User: The target is the large ribosomal subunit protein uL24c from Pyropia yezoensis, possibly one domain of it: MKGPSKTTKNNTKIKLKKGDLVQVISGSDKTKTGEIIAIIYKTNKVIVKGINLKVKHKKPQQEGETGEIIKFEAPIHTSNVMLFSEQNNIASRSSVIINDKGQKIRKLKKTGELIK

The starting binder is a nanobody: QVQLVESGGGLVQAGGSLRLSCAASGSIDFVLVMGWYRQAPGKQRELVAVITASRSKDYADSVEGRSTISSDNAKNTVYLQLSSLKPEDTAVYYCNAMSYDEDNDGAIYEYWGQGTQVTVSS

Computed backbone of the complex, before any changes:
Amino acid sequence: MKGPSKTTKNNTKIKLKKGDLVQVISGSDKTKTGEIIAIIYKTNKVIVKGINLKVKHKKPQQEGETGEIIKFEAPIHTSNVMLFSEQNNIASRSSVIINDKGQKIRKLKKTGELIK
Amino acid sequence: QVQLVESGGGLVQAGGSLRLSCAASGSIDFVLVMGWYRQAPGKQRELVAVITASRSKDYADSVEGRSTISSDNAKNTVYLQLSSLKPEDTAVYYCNAMSYDEDNDGAIYEYWGQGTQVTVSS
């Protein structure tokens, strides 16, 4: 924890990790799946491959030309995604369990699958 | 206080190759896209190549097939390899990045380097 002027901020409730496969459960990308590329704890957001694509024009200020565009992923709030089981083709919430070695493991509630 | 620093420019003969490098000189939290633009005298700045956080790549038609963009995410560094250089590739090459700033209500910022000159002689 840096400095005495702060109390909390990092939302420790985020159970998602980089590399997790998730499904979008709301918004314009609903039902799409993708791998988490980054987790942004301060704002409870994630960057997910292929999800929430924004555009950047290849040539700035080019009037009258439709121009080529670049698509890139922008962050989305974690409330808009759930872990996705490829094996069972279903999105699920998870719970944290502790194995015999004292390690925290996540368990999908709908399927019982264990994920690290 | 983030600054993008380009290197690798210079004078090269037509048909030659160059590798441009761009590194962030500060902490960039969440890079969404990085890339290279160029501007020849009297012309508008135009895209050369970009790479996204998901490793998707896009190239301008004029350099496709003879350029390669890559990144080292651990160093917040992007590279552009240009080969089969032509006199029309002569330009100032600018590094560009867009990042998400979690400390400023999720703002997306754009950063530009100061540019590195590439000159291709015939």

How does it sit?

Advisor: All structures and binding effects here are computed, not measured. Numbering is sequential, not by an antibody scheme.

The binder's Leu32 and Val33 (CDR1), Thr52 (CDR2) and Met98 (CDR3) surround the target's Phe72, on a strand. Beside them, framework Leu47 and CDR2 Val50 cover target Ile70, while binder Phe30 and Tyr100 meet target Ile40. Binder Ser54 hydrogen-bonds to target Glu73, and CDR3 Asp103 and Glu110 form salt bridges with target Lys42 and Lys56, respectively.

User: What does Phe30Tyr/Tyr100Ile/Glu110Ala do to the binder?

Advisor: Computed binding goes down. Tyr30 still rests on target Ile40, but Ile100 keeps only target Pro75, losing Ile40 and the hydrogen bond to Thr43. Ala110 cannot pair with target Lys56. Either loss could matter, and the starting design remains the parent sequence.

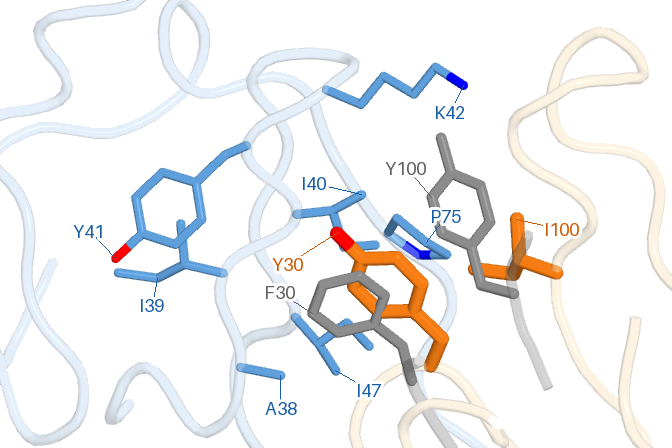
Binder Tyr100Ile and Phe30Tyr near target Ile40 and Pro75, with old side chains gray, new ones orange and target residues blue. Throughout, dashed lines are the polar contacts of just the one model drawn; the discussion ignores those that don't recur across predictions.

User: And Ser56Arg?

Advisor: It brings a large predicted loss. This CDR2 serine has no steady target contact, and the arginine variant has no reliable docking, so contacts do not explain the result.

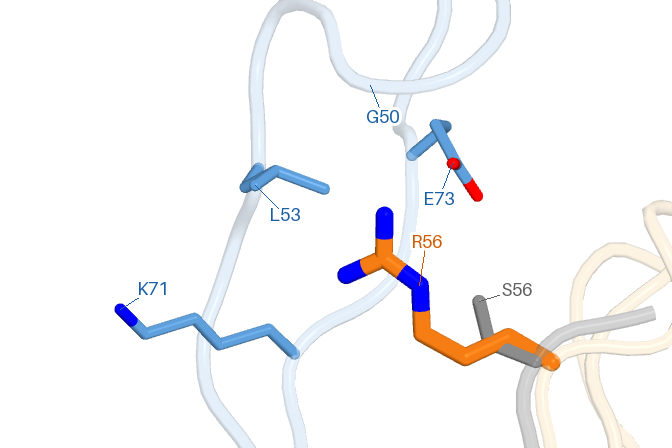
Binder Ser56Arg, overlaid on the parent's pose, near target Lys71 and Glu73.

User: What about Asp105Pro?

Advisor: It is predicted to be tolerated. The CDR3 aspartate has no lasting partner; proline grazes target Thr43, and binder Tyr100 adds a hydrogen bond to target Lys45. With no clear benefit, the parent sequence stays.

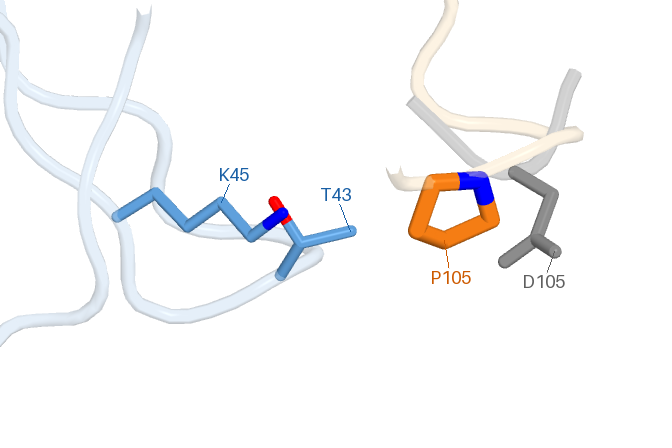
Binder Asp105Pro near target Thr43 and Lys45.

User: How does Val50Ile/Tyr100Phe/Glu110Asn fare?

Advisor: It is much less likely to bind, by the model, which cannot place it with confidence. The replacements add bulk against target Ile70, remove the hydroxyl near target Thr43 and take away the charge facing target Lys56. Their effects cannot be separated.

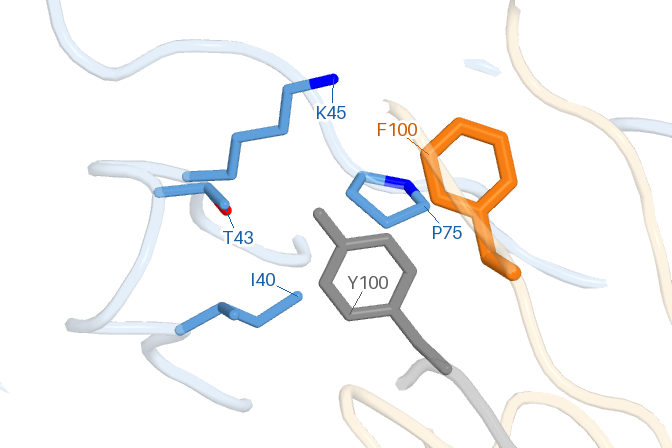
Binder Tyr100Phe near target Ile40, Thr43 and Pro75.

User: What happens with Phe30Ser/Ser54Asp/Glu102Asp?

Advisor: Computed binding falls sharply, and the pose is uncertain. Ser30 lacks the ring that covers target Ile40, Asp54 may repel target Glu73, and Asp102 shortens a side chain lying against target Ile40 and Lys42. Any of these might contribute.

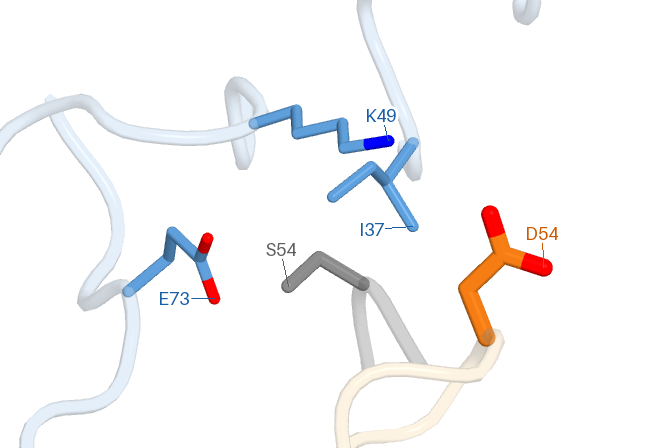
Binder Ser54Asp, overlaid on the parent's pose, near target Lys49 and Glu73.

User: And Phe30Pro/Leu32Tyr/Glu102Lys?

Advisor: The set is predicted to be very damaging, with no dependable pose. Proline removes the ring on target Ile40 and constrains CDR1, tyrosine may crowd target Phe72 and Pro75, and lysine brings positive charge toward target Lys42.

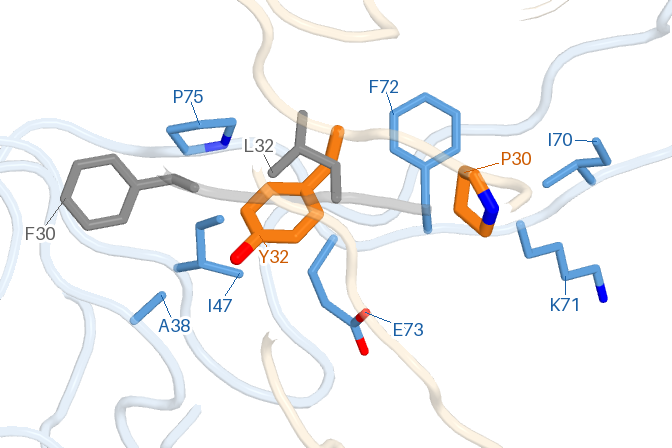
Binder Leu32Tyr and Phe30Pro near target Ala38, Phe72 and Pro75.

User: What does Leu32Thr/Val50Ala/Asn96Arg do?

Advisor: It is predicted to destabilize the complex greatly, leaving the docking unresolved. Smaller side chains probably cover target Phe72 and Ile70 less well. Binder Asn96 only brushes target Lys56, but arginine there could repel it.

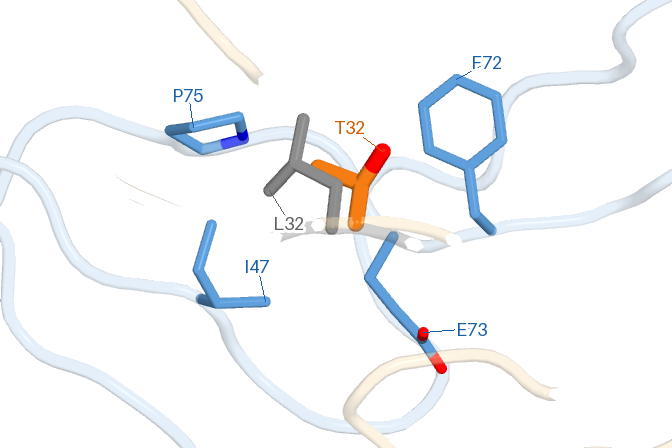
Binder Leu32Thr near target Phe72 and Pro75.

User: What about Ser54Val?

Advisor: Computed binding holds about level. Serine touches target Lys49 and hydrogen-bonds to Glu73; valine gives up that bond but lies against both residues and target Ile37. The added packing may offset the loss. The replacement is not kept.

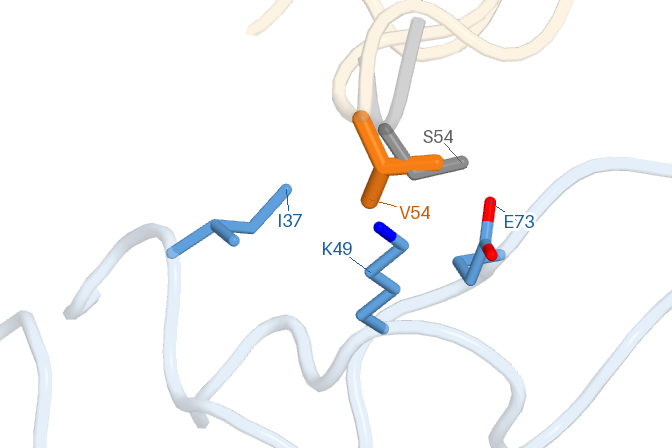
Binder Ser54Val near target Ile37, Lys49 and Glu73.

User: And Thr52Ser?

Advisor: The predicted loss is large, and no trustworthy pose emerges. Threonine sits against target Phe72, and serine differs only by a missing methyl group. That methyl probably helps enclose the ring, or holds CDR2 in shape.

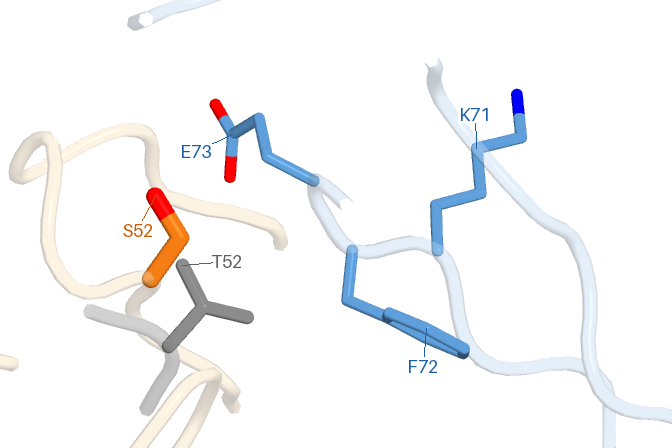
Binder Thr52Ser beside target Phe72.

User: How about Leu32Phe/Asp58Glu/Tyr100Arg?

Advisor: Computed binding drops steeply, without a settled pose. Phe32 may be too bulky beside target Phe72, and Arg100 puts a charge where tyrosine covers target Ile40 and Pro75. Binder Asp58 only skims target Ile69, so its part is unclear.

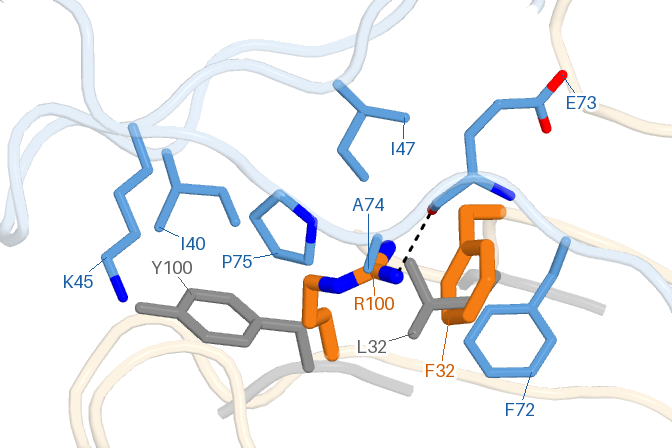
Binder Tyr100Arg and Leu32Phe near target Ile40, Phe72 and Pro75.

User: What comes of Ile28Asp/Ala53Leu/Met98Leu?

Advisor: A predicted gain, and this becomes the parent sequence. In CDR2, Ala53 hardly reaches target Ile37, whereas leucine packs against both Ile37 and Ile47. Leu98 retains methionine's contacts with target Lys56 and Phe72, binder position 28 has no steady contact either way, and binder Ser54 leaves target Lys49. Covering the two isoleucines is a plausible cause, though no variant isolates it.

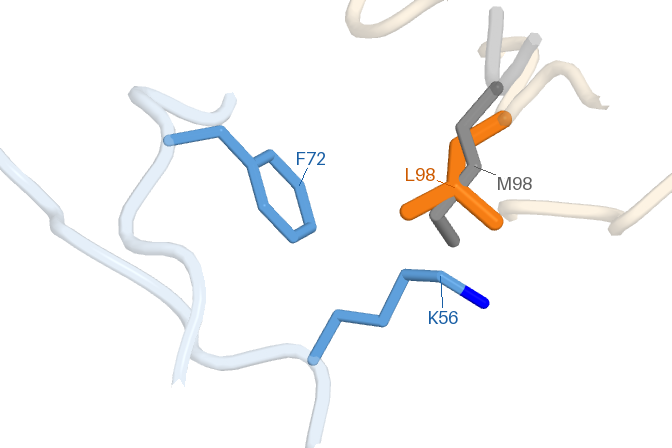
Binder Met98Leu near target Lys56 and Phe72.

User: What about Leu32Gln/Leu98Ile/Glu110Thr?

Advisor: This variant is far less likely to bind, by the model, and its placement is unreliable. Two leucines on target Phe72 change at once, one turning polar and the other branching nearer the backbone. Thr110 also lacks the charge for the salt bridge with target Lys56.

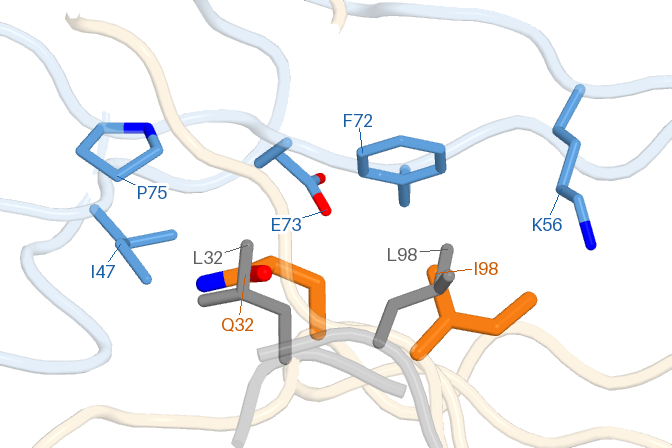
Binder Leu32Gln and Leu98Ile near target Lys56 and Phe72.

User: And Ser54Asn?

Advisor: It is predicted to be damaging. Asparagine keeps serine's hydrogen bond to target Glu73 and also presses against that residue, while binder Tyr37 gains contact with target Lys58. These contacts do not account for the decline.

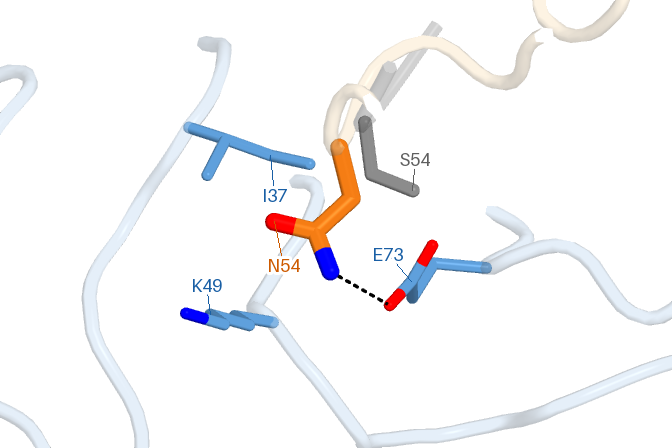
Binder Ser54Asn near target Lys49 and Glu73.

User: What does Val31Ile/Asp58Lys/Glu102Ala do?

Advisor: Computed binding goes up, and all three are carried forward. In the current parent sequence, binder Asp58 forms a salt bridge with target Lys58; the new lysine instead hydrogen-bonds to the backbone of target Ile69. Binder Leu47 loses its contact with target Lys58. Ala102 keeps target Lys42 but leaves Ile40, and binder position 31 still has no steady partner. The backbone bond may help, but the credit cannot be divided.

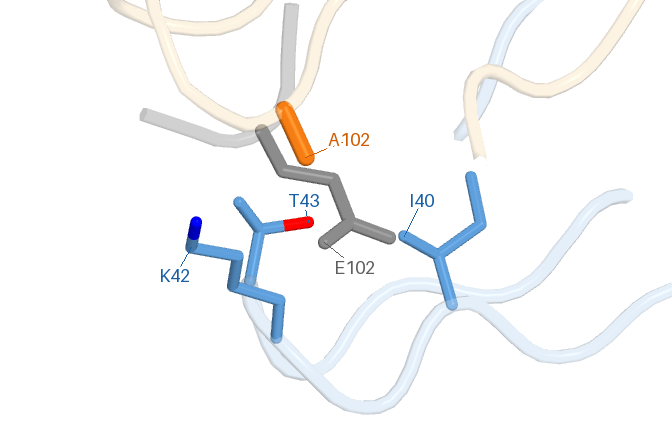
Binder Glu102Ala near target Ile40 and Lys42.

User: What about Ser56Arg on this parent sequence?

Advisor: Here it is predicted to be advantageous, and it is kept. Where serine has no steady contact, arginine lies on target Ile70 and forms a salt bridge with Glu73, using both its long carbon chain and its charged tip. Binder Thr52 gains target Ile70, and binder Lys58 packs against target Ile69. The same replacement is a large predicted loss in the starting design, so the intervening changes, perhaps those in CDR2, apparently let it fit.

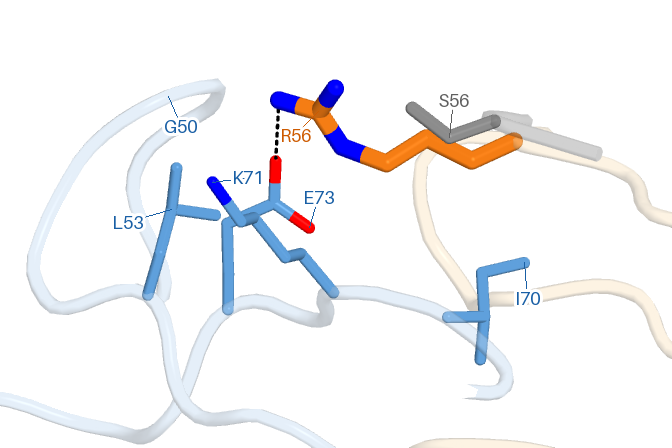
Binder Ser56Arg near target Ile70 and Glu73.

User: And Val50Gly/Arg56Leu/Ala102Asp?

Advisor: They are predicted to destabilize the complex, and the pose shifts. Gly50 scarcely reaches target Ile70, while Leu56 loses that residue and the salt bridge with target Glu73. Asp102 trades target Lys42 for contact with Ile40, a hydrogen bond to Thr43 and a salt bridge with Lys45, as binder Tyr100 loses its own bond to Thr43. Binder Val33 and Lys58 move onto target Ile70 and binder Thr52 leaves it. The new contacts apparently do not repay the losses.

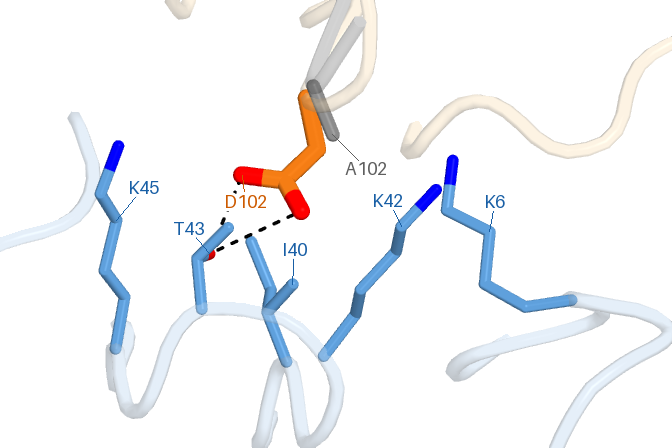
Binder Ala102Asp near target Ile40, Lys42, Thr43 and Lys45.

User: How does Asp105Pro fare now?

Advisor: Again, computed binding barely changes. Proline settles against target Thr43 where aspartate has no steady contact, but this seems to add little, and it is left out.

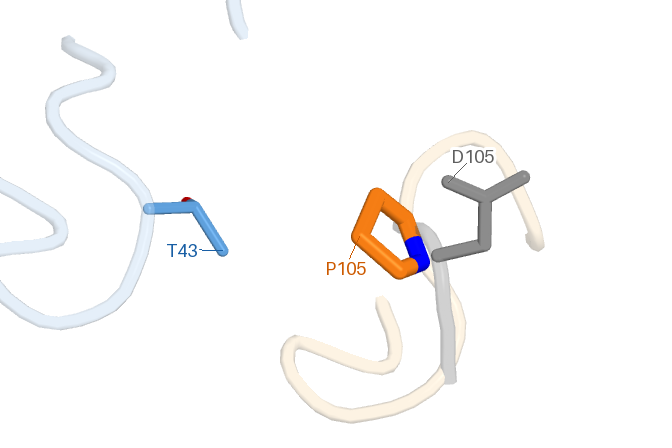
Binder Asp105Pro beside target Thr43.

User: What about Gly106Asp?

Advisor: It is predicted to be tolerated, but is not adopted. Glycine has no steady partner; aspartate forms a salt bridge with target Lys45, and binder Ile108 reaches target Phe72. The new charge pair may do little more than repay the cost of shedding water and stiffening CDR3.

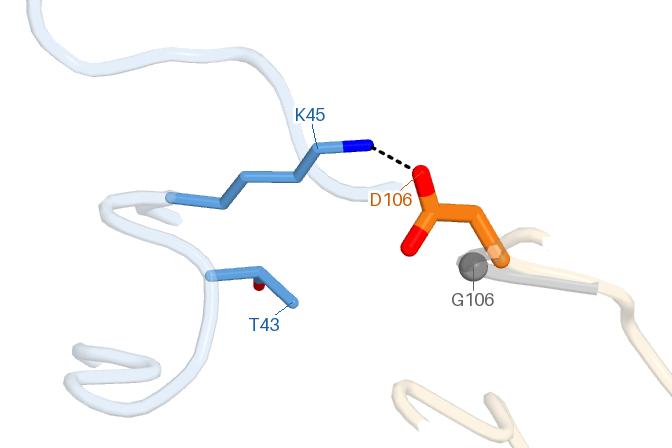
Binder Gly106Asp near target Thr43 and Lys45.

User: And Phe30Trp/Val50Glu/Tyr100Val?

Advisor: The result is a predicted loss. Trp30 keeps target Ala38 and Ile40 and adds a hydrogen bond to the backbone of target Ile39. Glu50 stays on target Ile70 and pairs with target Lys56, but binder Glu110 loses its bridge to that lysine, and binder Arg56 leaves Ile70. Val100 holds only target Pro75, giving up Ile40 and Thr43. Despite new contacts elsewhere, the missing tyrosine or a charge beside the hydrophobic patch may tip the balance.

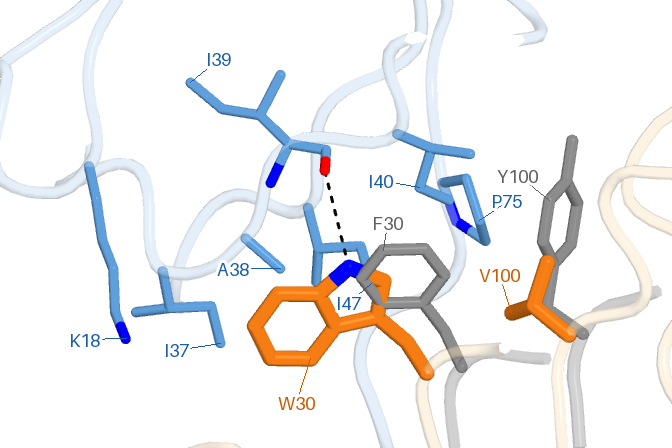
Binder Phe30Trp and Tyr100Val near target Ile39, Ile40 and Pro75.

User: Which design comes out best, and what does this target want?

Advisor: The best carries Ile28Asp/Val31Ile/Ala53Leu/Ser56Arg/Asp58Lys/Met98Leu/Glu102Ala. It is a large predicted gain over the start, with a confidently modelled interface.

Its sequence is: QVQLVESGGGLVQAGGSLRLSCAASGSDDFILVMGWYRQAPGKQRELVAVITLSRRKKYADSVEGRSTISSDNAKNTVYLQLSSLKPEDTAVYYCNALSYDADNDGAIYEYWGQGTQVTVSS

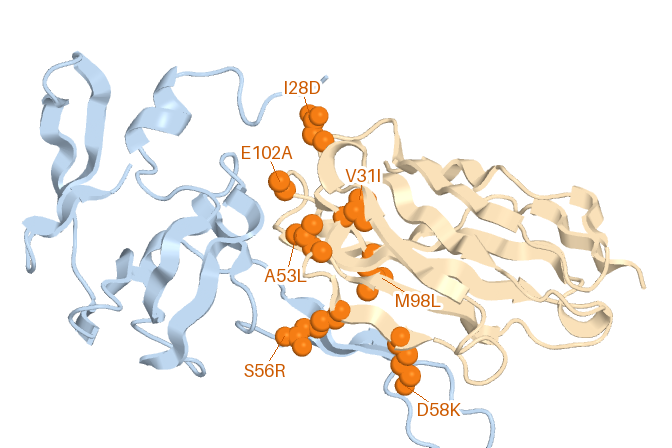
The whole final complex, with the target pale blue, the binder pale orange and side chains that differ from the start as orange spheres.

The predictions favor close, mostly aliphatic packing on the target's strands: binder Leu32, Val33, Thr52 and Leu98 around Phe72, Val50 on Ile70, and Leu53 over Ile37 and Ile47. They favor aromatic binder Phe30 and Tyr100 on target Ile40, with the tyrosine also bonding to target Thr43.

Around that core, they favor binder Lys58 against target Ile69, acidic Asp103 and Glu110 facing target Lys42 and Lys56, and serine at binder position 54. Binder Arg56 is favored across target Ile70 and Glu73, but only with the other retained replacements in place.

They disfavor Thr52Ser and Ser54Asn individually. Every variant altering binder Leu32, Val50, Tyr100 or Glu110 also loses computed binding, though always alongside other replacements, so these are best left alone. Extra contacts from binder positions 105 and 106 offer no clear predicted benefit.